Biochemist: The target is glucosamine 6-phosphate N-acetyltransferase from green plants: MSKRKDTYKVVVIEDLDKGSIIATATLVVELKFIRGCSKCGHIEDVVVDSTYRGLRLGLRIIEALMKAAEEAGCYKVILDCSEENVPFYEKCGLIKKEVQCVRYL

The starting nanobody, numbered sequentially along its chain, is: EVQLVESGGGLVQPGGSLRLSCAASGRSVSTLAGGWYRQAPGKGRELVAGISSDGGSTGYADSVKGRFTISRDNAKNTLYLQMNSLRPEDTAVYYCAFGLSFPDYPSIIIFLYWGQGTLVTVSS

Structural biologist: Every structure and binding outcome here is computed, not measured.

Biochemist: S101A in the nanobody's CDR3: good idea or bad idea for binding?

Structural biologist: Good idea; predicted affinity rises, making this variant the incumbent. Neither side chain steadily touches the target, so the benefit may be indirect. Nearby contacts shift both ways: binder F102 gains target I13, while binder I110 trades target R60 for V11.

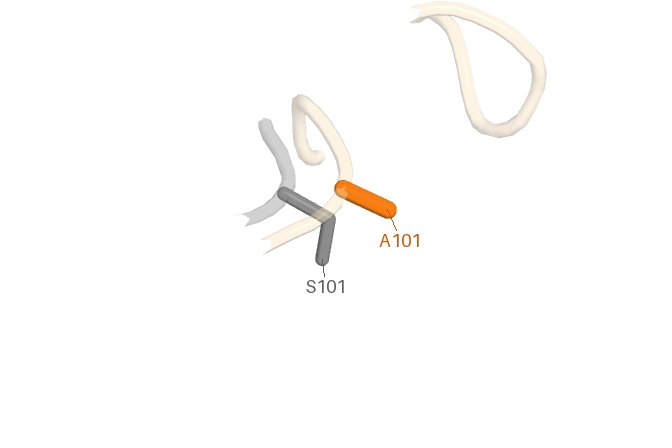
S101A, with the old side chain gray and the new orange; target residues, otherwise blue, are too distant to draw. Only one of the repeated predictions is pictured each time, with dashes for its possible hydrogen bonds; the description keeps to bonds found in a majority of the models.

Biochemist: Say whether F111T, also in CDR3, raises binding.

Structural biologist: It doesn't; predicted binding falls sharply. F111 forms a backbone hydrogen bond with target V12 and rests against E14. The variant cannot be placed reliably, perhaps because threonine is too small to cover that target strand.

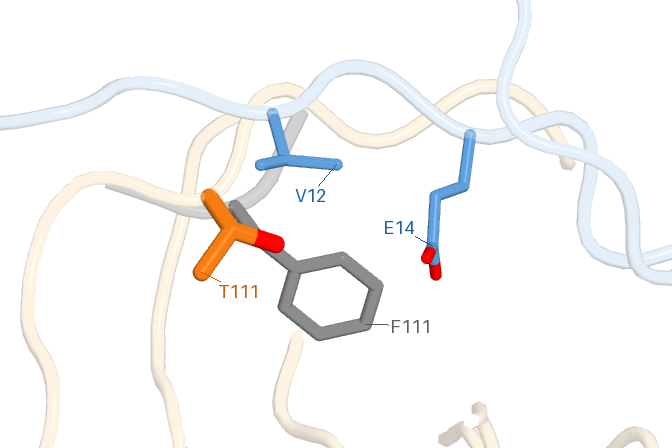
F111T beside target V12 and E14.

Biochemist: Might the CDR3 variant L100E, I109V, L112I be expected to bind more poorly?

Structural biologist: No; it should bind better in the model, and becomes the incumbent. L100 only grazes target K67, whereas E100 forms a salt bridge with it. V109 keeps the backbone bond to target E14, and I112 settles against target V11. Binder Y113 loses its hydrogen bond to target E71. The charge pairing plausibly helps, but no mutation is isolated.

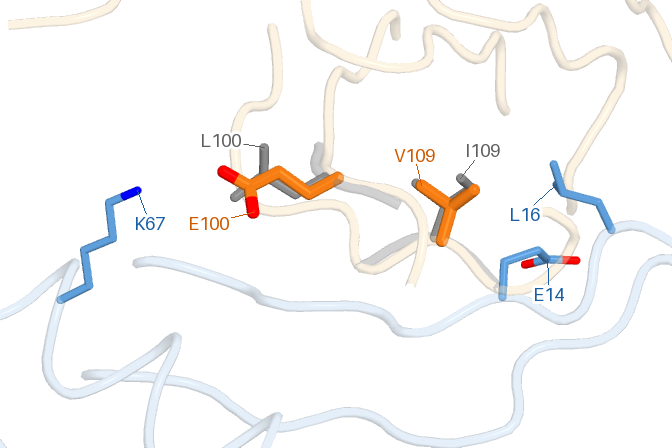
I109V and L100E with target E14, L16 and K67.

Biochemist: I110N, F111P and Y113S: good idea or bad?

Structural biologist: Bad idea; predicted binding plummets, with no trustworthy bound structure. The incumbent's I110 sits against target V11, I13 and A64, a greasy patch unlikely to suit asparagine. Proline at 111 also lacks the backbone NH used in strand pairing.

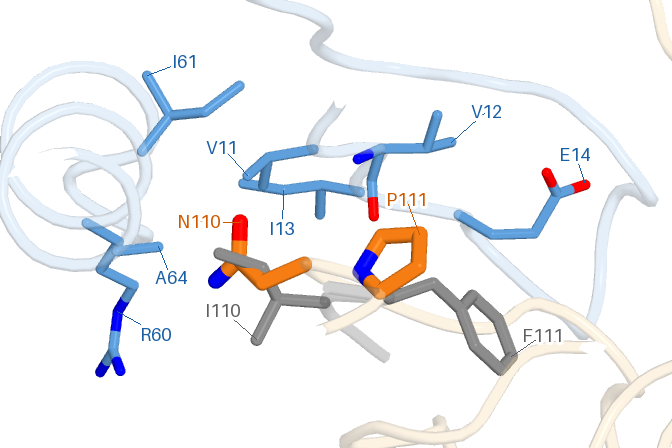
I110N and F111P overlaid on the incumbent's pose, near target V11, V12, I13 and A64.

Biochemist: Say whether S107L in CDR3 raises binding.

Structural biologist: It doesn't; predicted binding is about flat, so serine stays. Leucine keeps the backbone bond to target L16 and adds packing there, but gives up serine's hydrogen bond to target D17. Binder I108 and I110 also lose some packing, so gains and losses may cancel.

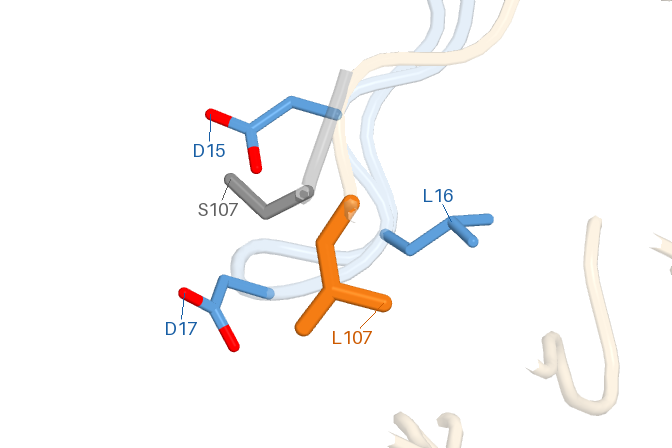
S107L with target D15, L16 and D17.

Biochemist: Might S107G, I108T and V109I together bind more poorly?

Structural biologist: Yes, much poorer binding is expected, despite new salt bridges elsewhere. Backbone bonds to target L16 and E14 survive, but glycine drops the bond to target D17. I108 lies against target D15 and I22, while T108 only skims the surface, suggesting that hydrophobic bulk matters there.

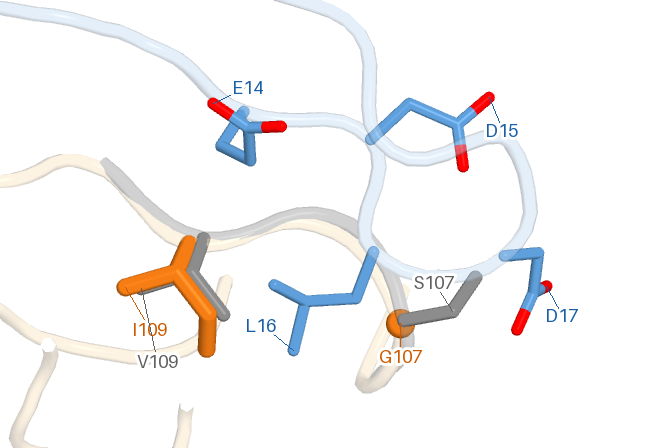
V109I and S107G along target E14 to D17.

Biochemist: Is S107L with I108S and I112Q a good idea?

Structural biologist: A bad one; predicted binding drops steeply, and no dependable complex emerges. S107L alone is neutral, so suspicion falls on the polar replacements for I108, which covers target I22, and I112, which covers target V11.

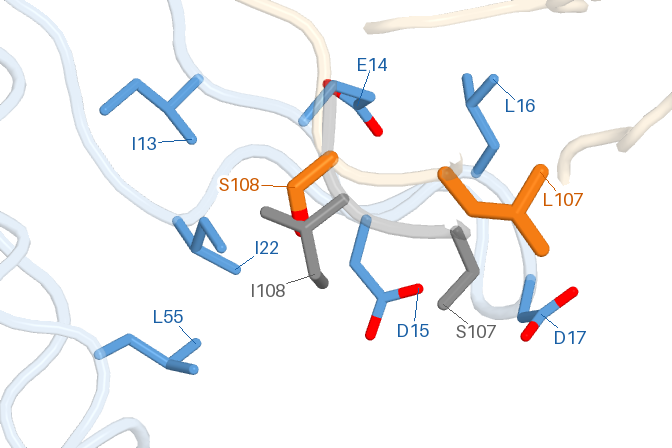
S107L and I108S near target D15, L16, D17 and I22.

Biochemist: Say whether P103W with Y113K, both in CDR3, raises binding.

Structural biologist: It doesn't; it greatly lowers predicted binding. P103 brushes target R60, Y113 brushes target E71, and neither replacement holds a steady contact. Such faint contacts don't explain so large a loss.

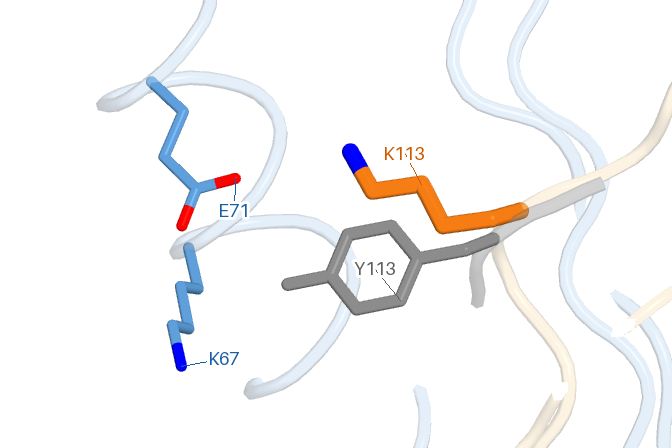
Y113K with target K67 and E71.

Biochemist: Might the CDR3 variant Y105S, F111M, Y113N bind more weakly?

Structural biologist: Yes, far weaker binding is expected. Serine loses most of Y105's contact with target L55. M111 retains the backbone bond to target V12 without phenylalanine's packing against E14 and L16, and N113 has no lasting partner. Any of these lost aromatic rings could matter.

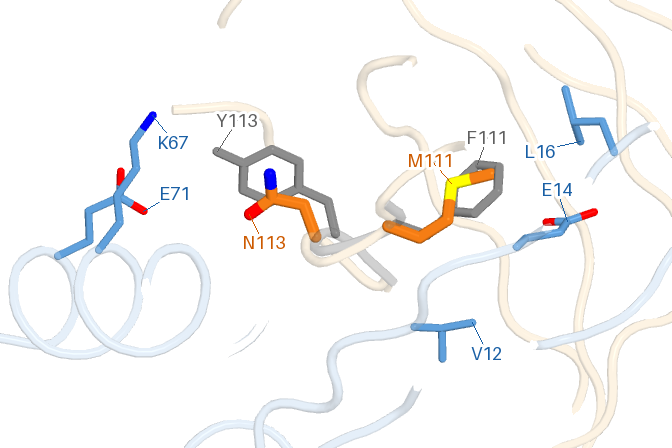
F111M and Y113N with target V12, E14, L16 and E71.

Biochemist: I108V, I110H and F111V: good or bad for binding?

Structural biologist: Bad; predicted binding falls a long way, leaving the nanobody's placement uncertain. The original side chains cover target I22, I13 and L16, respectively. Shrinking the outer ones and making the middle one more polar probably undermines that hydrophobic fit.

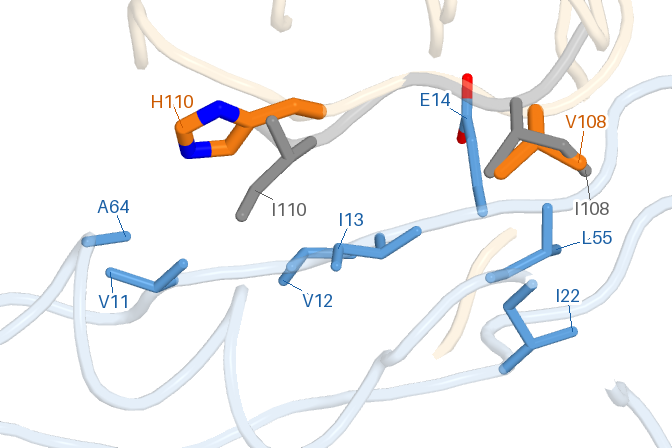
I110H and I108V near target V11, I13, I22 and A64.

Biochemist: Say whether E100K plus F111L raises binding.

Structural biologist: It doesn't; it lowers predicted binding. Reversing the charge at 100 removes the salt bridge to target K67. L111 keeps its backbone bond but leans on target V12 instead of E14 and L16. Either mutation could be responsible.

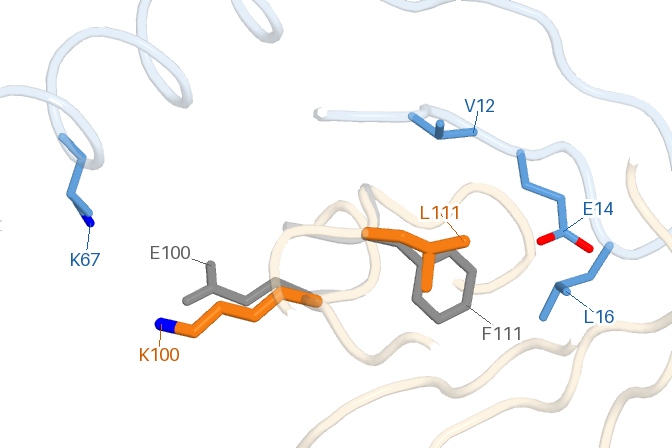
F111L and E100K with target V12, E14, L16 and K67.

Biochemist: Might I110P be expected to bind more poorly?

Structural biologist: Yes, far poorer binding is predicted. Proline still touches target I13 but no longer reaches V11 or A64. Besides leaving that patch less covered, it may strain the backbone between binder V109 and F111, which both pair with the target's strand.

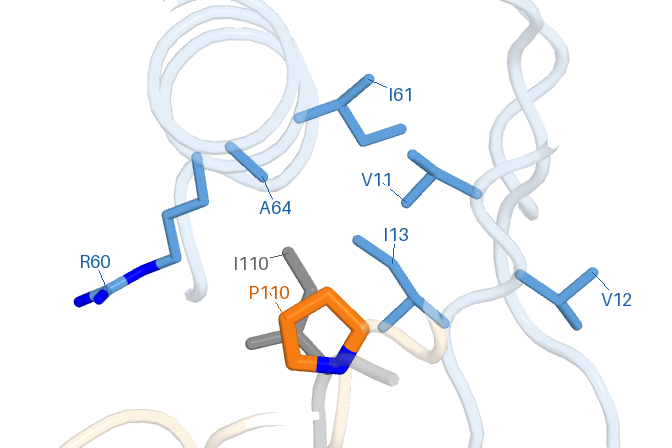
I110P beside target V11, I13 and A64.

Biochemist: What about S107D, I108L and F111Y: good idea or bad?

Structural biologist: Bad idea; computed affinity drops. Y111 gains a hydrogen bond to target E14 but loses contact with L16, while L108 adds target L55. D107 puts a negative charge beside target D17, where serine makes a hydrogen bond, so repulsion may outweigh the gains.

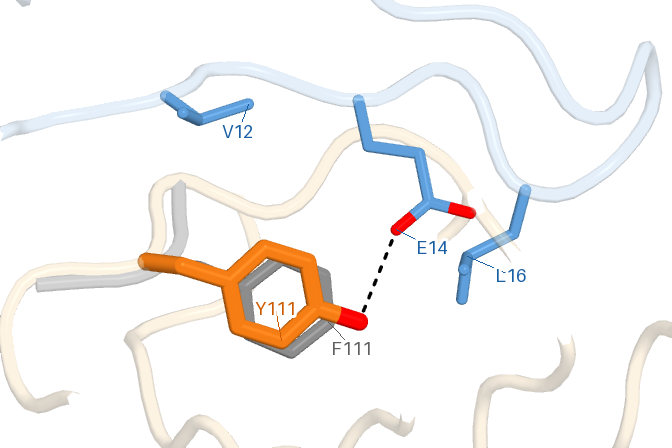
F111Y with target V12, E14 and L16.

Biochemist: Say whether Y113I raises binding.

Structural biologist: It doesn't; predicted binding weakens. Only a glancing contact with target E71 disappears, which explains little. Tyrosine might also help hold CDR3 in shape.

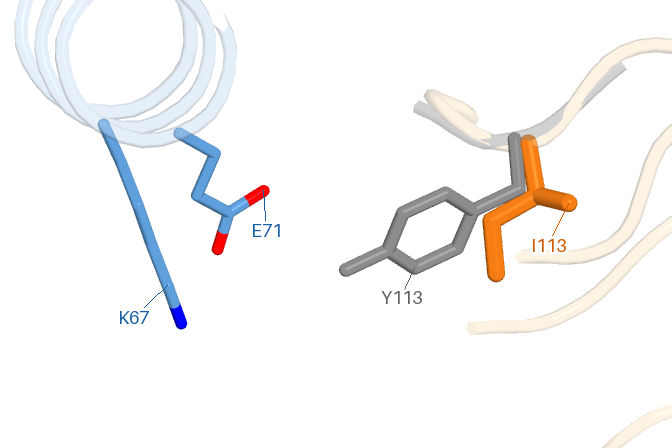
Y113I near target K67 and E71.

Biochemist: Might F102Y, S107M and I110E in CDR3 give poorer binding?

Structural biologist: Yes, poorer binding is expected. Y102 keeps target I13 and R60 but loses L57, and M107 swaps the hydrogen bond to target D17 for packing. E110 loses target A64 and sets a charge against hydrophobic V11 and I13, probably at a cost.

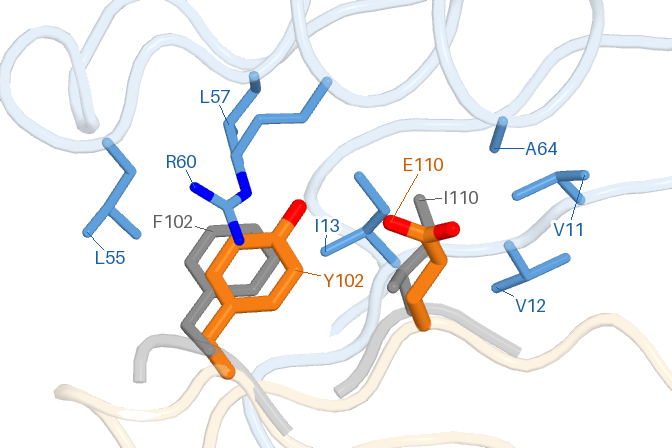
I110E and F102Y with target V11, I13, L57, R60 and A64.

Biochemist: Y105R with I110M: good idea or bad?

Structural biologist: Good idea; predicted affinity rises, and this becomes the incumbent. R105 lies against target L55 as tyrosine does, and M110 covers target V11, I13 and A64 like isoleucine. Binder F102 gains target L55, while binder I108 loses target D15. Flexible methionine may fit more snugly, but the contacts don't reveal which mutation helps.

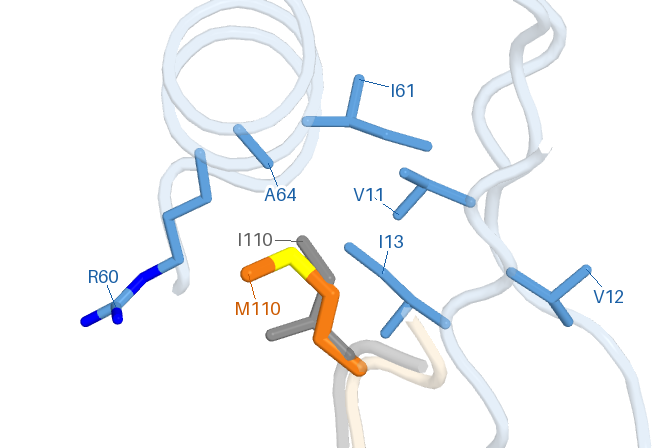
I110M among target V11, I13, R60, I61 and A64.

Biochemist: Which design comes out best overall?

Structural biologist: The one carrying L100E, S101A, Y105R, I109V, I110M and L112I. It has a confidently modelled interface and is predicted to bind far better than the start: EVQLVESGGGLVQPGGSLRLSCAASGRSVSTLAGGWYRQAPGKGRELVAGISSDGGSTGYADSVKGRFTISRDNAKNTLYLQMNSLRPEDTAVYYCAFGEAFPDRPSIVMFIYWGQGTLVTVSS

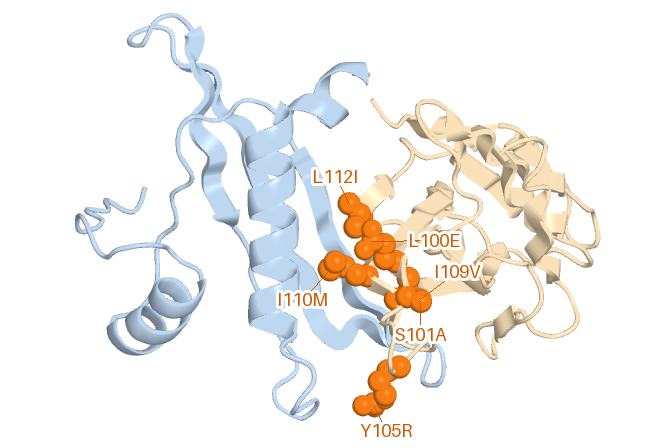
The final complex, with the target pale blue, the binder pale orange and side chains that differ from the start as orange spheres.

Biochemist: So what does this target want from a binder?

Structural biologist: The predictions favor a CDR3 that runs alongside the target's strand, with binder 107, 109 and 111 bonding backbone to backbone with target L16, E14 and V12. Framework Y37, L47 and W114 support that pairing.

Around it, they favor hydrophobic side chains: phenylalanine at 111 over target E14, methionine or isoleucine at 110 between the target's strand and helix, isoleucine at 108 against target I22, and phenylalanine at 102 against target I13 and L57. Binder 107 accepts serine or leucine, while 105 accommodates tyrosine or arginine. Alanine is preferred at 101 and tyrosine at 113, for unclear reasons. Glutamate at 100 may help near target K67, though that salt bridge is not among the final model's contacts.

They disfavor proline in the paired stretch and a small side chain at 111. Less certainly, since these come in combinations, they also disfavor polar residues at 108, 110 or 112, and like charges facing target D17 or K67.